Interviewer: A histidine flanked by proline and phenylalanine stands out in this site on squalene--hopene cyclase from Bacillaceae.

The target sequence is: MLSRPKSNEYNPHFKGYIGLVPDGHLQNILRNQLEESISFFKAISKEKSEYRYAEGKWSIKEVLGHLVDTERIMCYRLLAIARGDQSPLPSFDENAYNENANFNRLELEQILIEYETVRHATLSLLANLSDETLELEGTVLNHPTTPRAIAYIIAGHELHHLKIINERYL

The starting minibinder is: MTPEELRRKYELTLRWIEEQGEPPDPEFVAAADALRDAIERFAEADDNGDPDVDELRVAAENALYAAFIVLFKLGPADPFHPM

This is the structural model for those sequences.
């Protein structure tokens, strides 16, 4: 069970992401997101999946790849905090990651397999954590951060990018 | 983050502001200026081996995070990603 994090459990940078997450049981929200997002991306034609609405912008494939990379990193941070690891966690350069991954060389289905795999890892980890563990404190973006806040950030970050895809790419 | 990494993020915010058209919203300009100033203080401390360099690095990183909130409120555009 995951209740909403209090505002002091995450850097205000993430407030907007968390605010996009509807009320409900977060693990169900993440699971429903997985199914909805797979259906959403599968409905996108190959041509559209490589579409950039302006020069220099990511394609839909690259946005999906960014969601995969971000969740993998955030899930690692969630794990580390849940295990009591107080080591500083480095930032990652999302744009450099995307540039080096070259996601457009992959079929959309290949990226969706990665997305599904990462989401299942997140869900499995969350299912095995106690409420006390979900409130343990670590550091993300120079701010005290809890595993439950990270779980909300994963959900909201995806909602943010799906909103942009709908409004600018479709 | 290094000063170079922070400068690259700052350059992205400038491009994003330009893409929004003219005249730029003064709140966005102020956020970008505050970020630039924090980066410059960190970079100078880093070059000089200033004992405050870690504090200034954190301040510059926090200015980046604050600028994200102001510049690119959650919506259809993302200033830190080319979307």
């Amino acid at each position: 069970m995951l209740s909403r994090p209090k505002s002091n459990e995450y850097n205000p940078h993430f407030k907007g992401y968390i605010g996009l997450v509807p009320d409900g049981h977060l693990q169900n929200i993440l699971r429903n997101q997985l199914e909805e997002s797979i259906s959403f991306f599968k409905a996108i034609s190959k041509e559209k999946s490589e579409y950039r609405y302006a020069e220099g912008k990511w394609s839909i494939k690259e946005v999906l790849g960014h969601l995969v990379d971000t969740e993998r990193i955030m899930c690692y941070r969630l794990l580390a905090i849940a295990r009591g690891d107080q080591s500083p966690l480095p930032s990652f350069d999302e744009n450099a990651y995307n540039e080096n991954a070259n996601f457009n060389r992959l079929e959309l289905e290949q990226i969706l397999i990665e997305y599904e795999t990462v989401r299942h890892a997140t869900l499995s980890l969350l299912a095995n954590l106690s409420d006390e563990t979900l409130e343990l404190e670590g550091t993300v973006l120079n701010h005290p951060t809890t595993p439950r806040a990270i779980a909300y950030i994963i959900a909201g970050h995806e909602l943010h990018h799906l909103k942009i895809i709908n409004e600018r790419y479709l | 983050m290094t000063p170079e990494e922070l400068r690259r993020k700052y350059e992205l915010t400038l491009r994003w502001i330009e893409e929004q058209g003219e005249p730029p919203d003064p709140e966005f300009v102020a956020a970008a200026d505050a970020l630039r100033d924090a980066i410059e203080r960190f970079a100078e401390a880093d070059d000089n081996g200033d004992p405050d360099v870690d504090e200034l690095r954190v301040a510059a990183e926090n200015a980046l995070y604050a600028a994200f909130i102001v510049l690119f409120k959650l919506g259809p555009a993302d200033p830190f990603h080319p979307m």

How are its variants judged?

Designer: Every structure and binding effect here comes from computed predictions rather than measurements.

Interviewer: What does M83W do at the binder's tail?

Designer: Predicted affinity is essentially unchanged. Neither methionine nor the bulkier tryptophan gives a reliable bound structure, so the start remains the current lead.

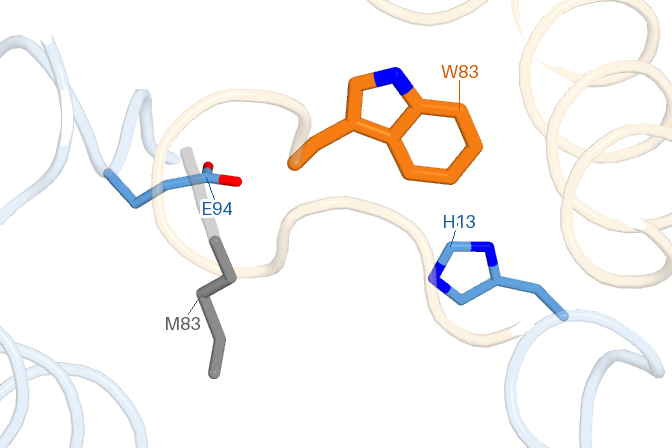
M83W is shown with the old side chain gray, the new one orange, and target His13 and Glu94 blue. The close-ups each come from a single predicted structure, whose polar contacts are dashed; the text counts only contacts that most of the models share.

Interviewer: And G75D, in the loop after helix 3?

Designer: It lowers predicted affinity. Aspartate adds charge and restricts a flexible backbone, but without a dependable complex the cause is unclear.

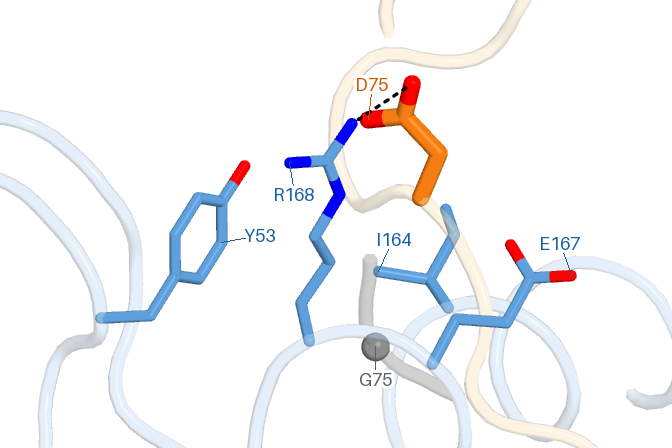
G75D is shown with target Tyr53, Ile164, Glu167 and Arg168.

Interviewer: What about V58A+P76D+M83P?

Designer: Predicted affinity is lower. A helix 3 side chain shrinks, and the tail gains a charge and loses its methionine. Placement on the target stays uncertain, so contacts offer no explanation.

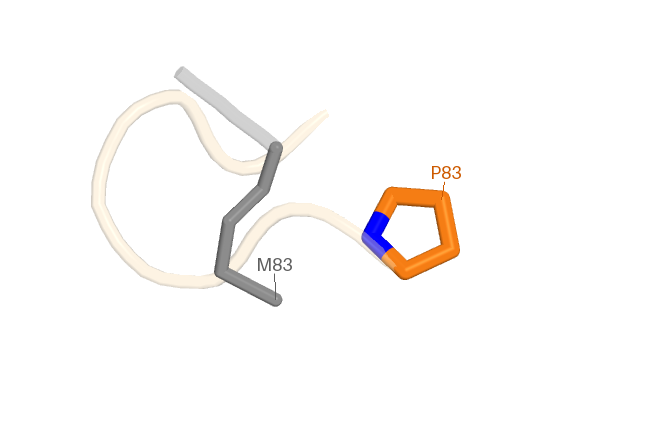
M83P is shown in close-up.

Interviewer: How does N62D+H81N+P82V fare?

Designer: It falls below the start in predicted affinity. Helix 3 gains an acid and the tail loses two rings, again with no trustworthy complex to interpret.

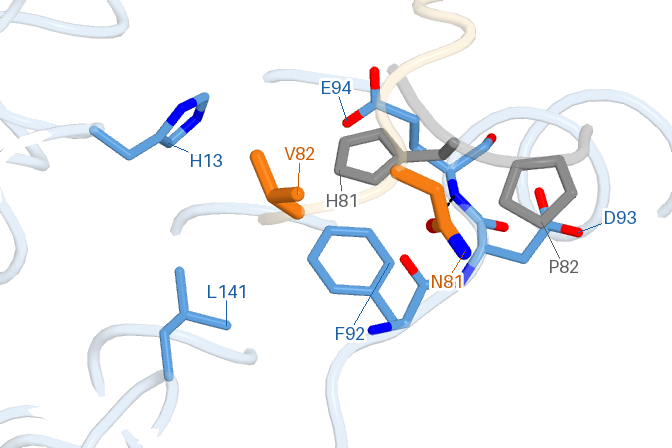
P82V and H81N appear with target His13, Phe92 and Glu94.

Interviewer: And P82L?

Designer: Predicted affinity is higher, making this the current lead. The binder now has a defined position, with Leu82 resting against target His13 and hydrogen bonding to it through the backbone. Removing proline's constraint may help the tail settle.

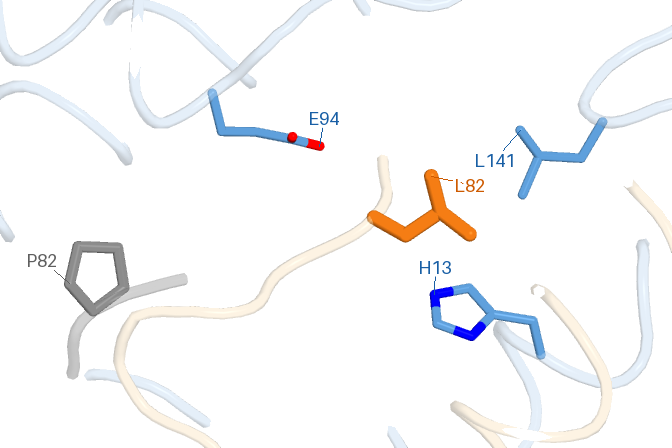
P82L appears with target His13, Glu94 and Leu141.

Interviewer: What happens with R8I+E61D+N62Y?

Designer: Predicted affinity is far lower, and the placement becomes unreliable. In the current lead, helix 1's Arg8 forms a salt bridge with target Asp93, while helix 3's Glu61 hydrogen bonds to target Asn142 and Asn62 grazes it. Lost charge, shorter reach or added bulk could each contribute.

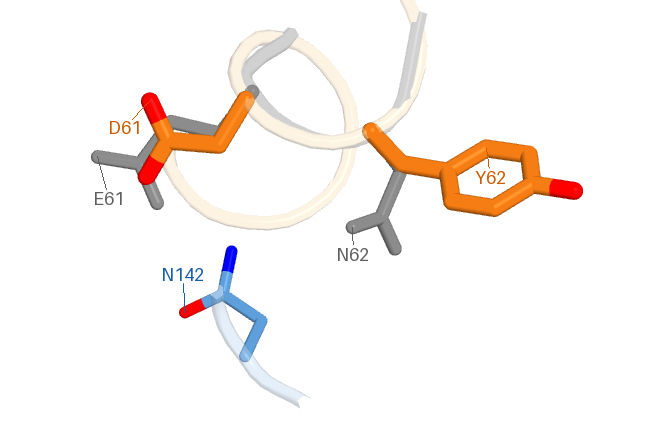
N62Y and E61D are drawn with target Asn142.

Interviewer: And M1I+F72I+D78G?

Designer: It gives much lower predicted affinity and no clear binding mode. Beforehand, binder Met1 brushes target Ser91, Phe72 on helix 3 lies against target Gly16 and Tyr17, and loop residue Asp78 meets target Tyr53. Losing the aromatic ring or loosening the loop may matter.

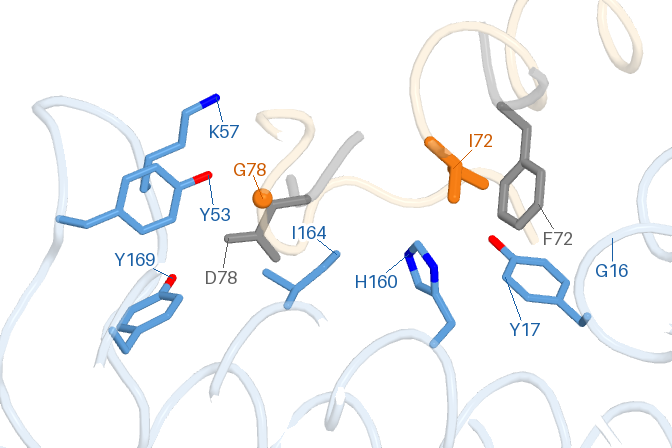
D78G and F72I appear with target Gly16, Tyr17 and Tyr53.

Interviewer: What of R8K+W16Y+D78P?

Designer: Predicted affinity drops sharply, leaving no dependable complex. Lysine keeps the charge that pairs with target Asp93, but shortens its reach. Helix 1 also loses Trp16, which skims target Arg168, and proline replaces the aspartate against target Tyr53. Their effects cannot be separated.

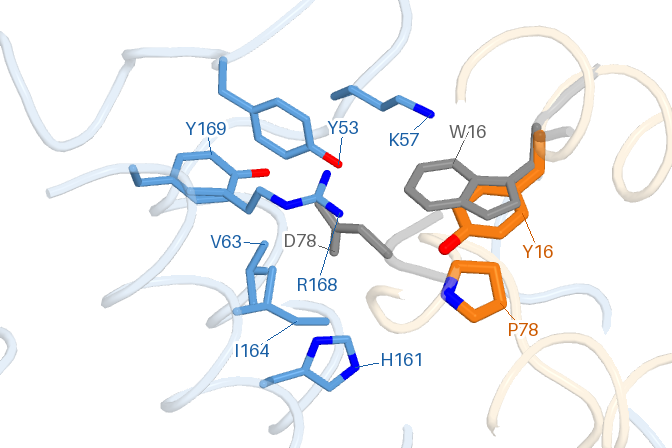
D78P and W16Y appear with target Tyr53, Lys57 and Arg168.

Interviewer: And W16F+D78E?

Designer: Again predicted affinity is far lower, with the placement unresolved. Both substitutions keep their chemical class, so exact size or shape may matter near target Arg168 or Tyr53.

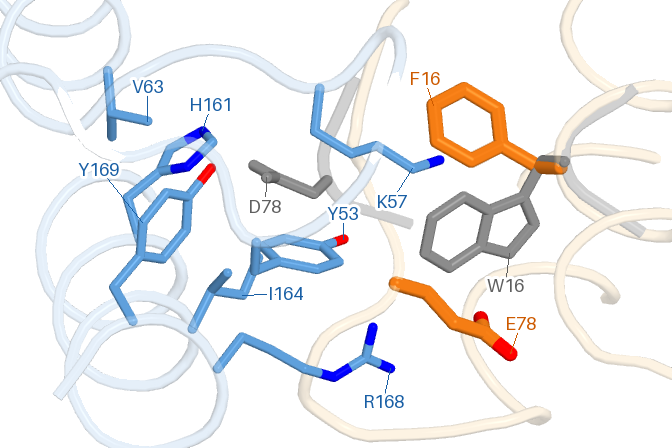
D78E and W16F are drawn with target Tyr53, Lys57 and Arg168.

Interviewer: How does G75D+A77D compare?

Designer: It raises predicted affinity and becomes the current lead. Binder Ala77 only grazes target His160, whereas Asp77 hydrogen bonds to target Tyr53, packs against Tyr53 and Ile164, and makes a backbone hydrogen bond with Lys57. Asp75, unlike glycine, lightly touches target Lys57 and Arg168. Binder Pro76 gains a backbone hydrogen bond to His160, although Glu19 loses its salt bridge to Lys57, and Phe68 and Phe72 lose some packing. Acids plausibly suit this basic patch, though G75D alone does not help the starting design.

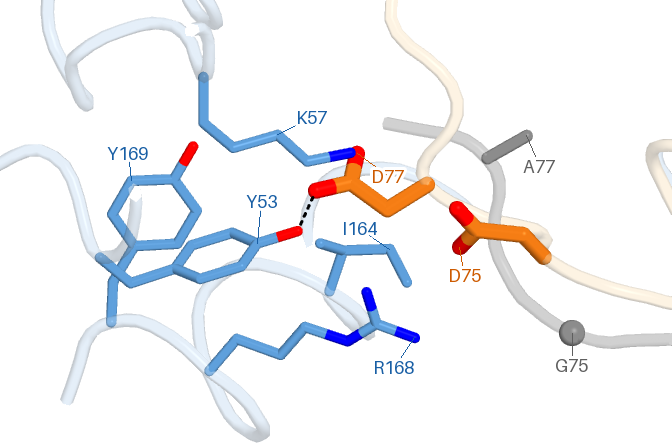
A77D and G75D appear with target Tyr53, Lys57, Ile164 and Arg168.

Interviewer: What does N62D+L82V do?

Designer: Predicted affinity is much lower, and no reliable complex emerges. In the current lead, Asn62 hydrogen bonds to target Asn142 and Leu82 sits against target His13. Aspartate lacks the amide's donor group, and valine branches closer to the backbone, so either could disturb the fit.

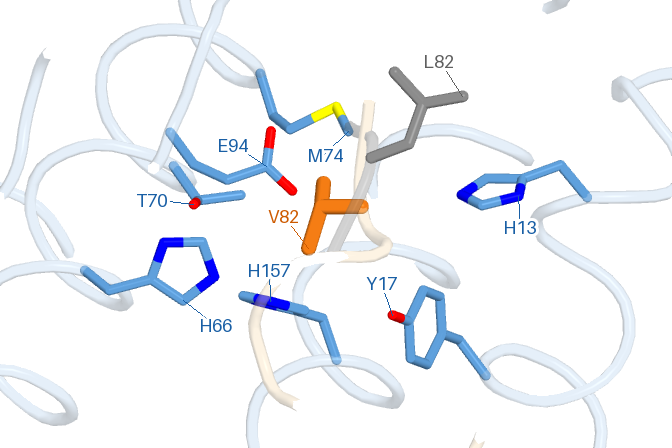
L82V is shown with target His13, Tyr17 and Glu94.

Interviewer: And V58L, on helix 3?

Designer: That lowers predicted affinity. Valine nestles against target Asn142, while leucine makes only glancing contact despite its size, suggesting a poorer shape match.

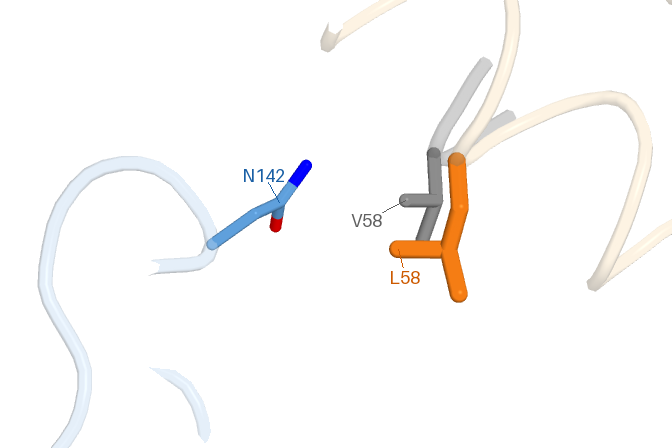
V58L is shown with target Asn142.

Interviewer: What about N62H+Y65L+H81N?

Designer: Predicted affinity falls steeply, and the binder's position becomes uncertain. The substitutions replace Asn62, bonded to target Asn142; Tyr65, lying against target Leu141 and Asn142; and His81, lightly touching target residues including Trp58 and His161. Any of these losses could be responsible.

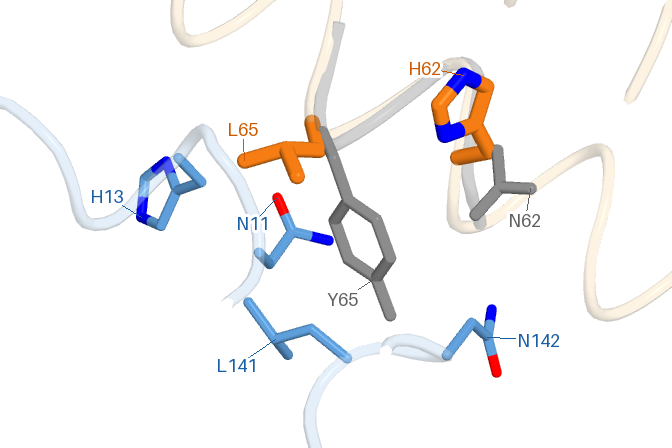
Y65L and N62H appear with target His13, Leu141 and Asn142.

Interviewer: And L82P, restoring the proline?

Designer: Predicted affinity is lower. Proline keeps both the packing and the backbone hydrogen bond with target His13, so its own contacts do not explain this. Binder Tyr65 loses its packing against target Asn142, while His81 gains contacts with target His13 and Tyr17.

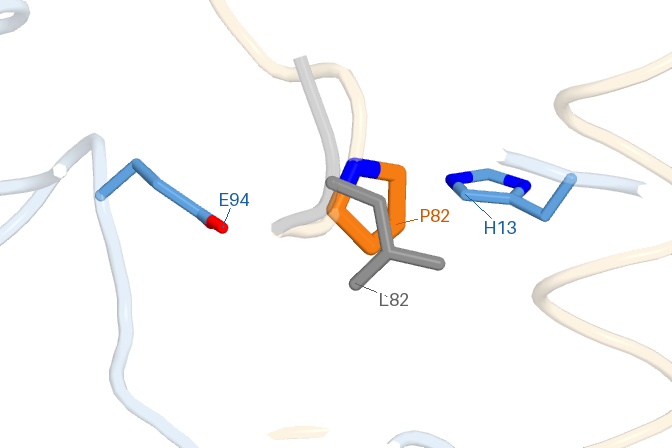
L82P is drawn with target His13 and Glu94.

Interviewer: How does M1L+F72R fare?

Designer: It has lower predicted affinity. Leu1 packs against target Ser91 and Phe92, making more contact than methionine. Arg72 hydrogen bonds to target Tyr17 and still rests on it, but lacks phenylalanine's contact with target His160. Binder Asp77 also loses packing against Tyr53, and Glu5 approaches the like-charged target Asp93. These costs may outweigh the gains.

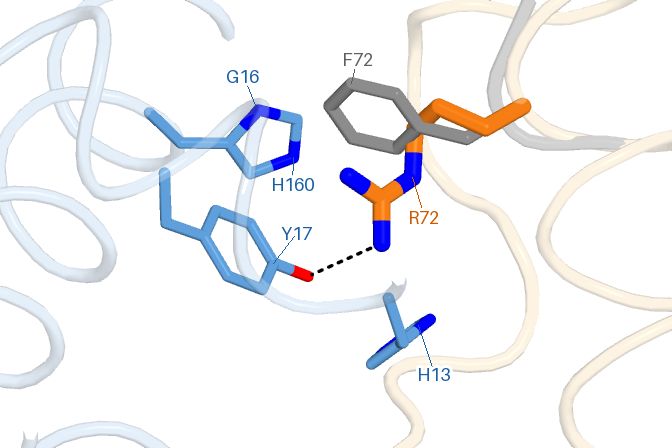
F72R appears with target His13, Gly16, Tyr17 and His160.

Interviewer: And V58N+D77W?

Designer: Predicted affinity goes down. Asn58 only skims target Asn142, where valine packs. Trp77 lies against target Lys163, Ile164 and Arg168 but gives up the hydrogen bonds to Tyr53 and Lys57. Extra packing, including from binder Phe72 and Pro79, apparently fails to compensate.

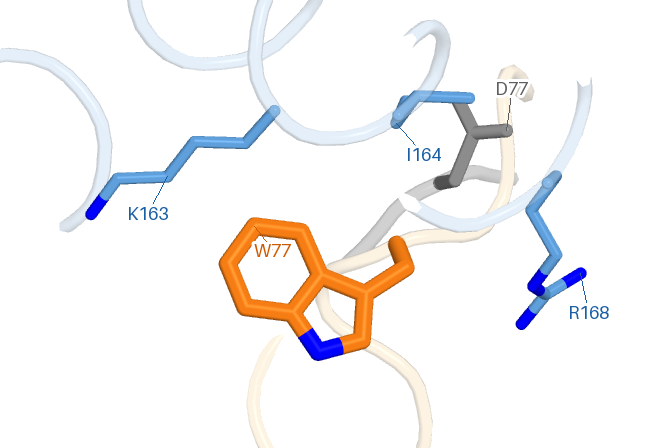
D77W is shown with target Lys163, Ile164 and Arg168.

Interviewer: What happens with D47A+D78P+L82P?

Designer: Predicted affinity is far higher, and all three are carried forward. Position 47, on helix 2, has no stable target contact either way. Pro78 grazes target Lys57 just as aspartate does, and Pro82 keeps the backbone hydrogen bond to target His13 without leucine's packing. Binder Lys9 gains a hydrogen bond to target Asn95, and Tyr65 shifts from target Asn142 to His13. Against that, binder Glu5 nears target Asp93, and Met83 loses a backbone hydrogen bond to target Glu94.

These contacts hardly explain so large a gain. A stiffer tail or reduced negative charge might, but context seems important: L82P alone lowers predicted affinity, as does the earlier combination containing D78P.

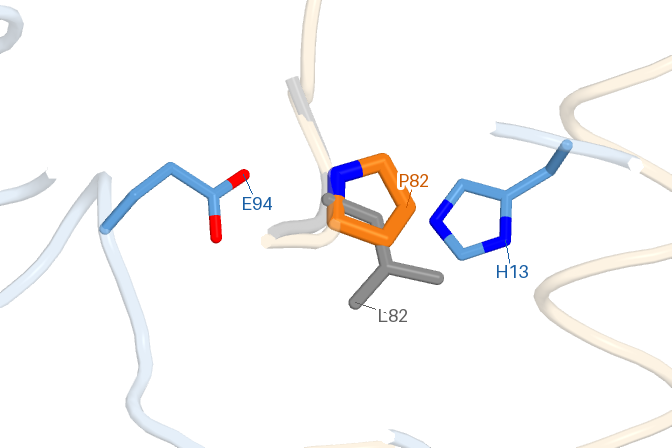
L82P is shown with target His13 and Glu94.

Interviewer: Which design ranks highest overall?

Designer: That one, with predicted affinity far above the start, from which it differs by D47A+G75D+A77D+D78P.

Its sequence is: MTPEELRRKYELTLRWIEEQGEPPDPEFVAAADALRDAIERFAEADANGDPDVDELRVAAENALYAAFIVLFKLDPDPPFHPM

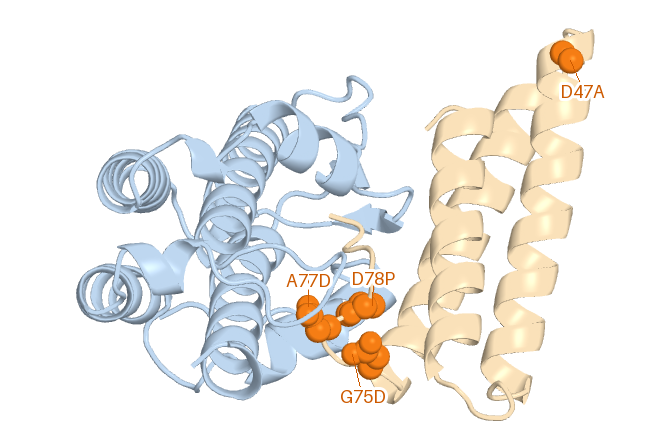
The whole complex shows the target in pale blue and the binder in pale orange, with side chains that differ from the start as orange spheres.

Interviewer: So what does this target want from a binder?

Designer: The predictions favor a helix laid along the site, followed by an anchored tail. On helix 3, compact Val58 and the hydrogen-bonding Glu61 and Asn62 meet target Asn142. Aromatic Tyr65 and Phe68 and hydrophobic Ile69 gather around target His13, while Phe72 spans target Tyr17 and His160. From helix 1, positively charged Lys9 pairs with target Asp93 and Glu94.

In the tail, they favor acids at 75 and 77, which form salt bridges with target Arg168 and Lys57 respectively, with Asp77 also bonding to Tyr53. Prolines at 78 and 82 are favored together, alongside Ala47. Binder His81 rests against target Trp58, Glu94 and His161, and flexible, hydrophobic Met83 sits among target Phe14, Tyr17, Thr70, Met74, Phe92 and His157.

The predictions argue against leucine at 58 and, less certainly because the substitutions come in groups, against replacing Asn62, Tyr65, Phe72, Asp77 or His81.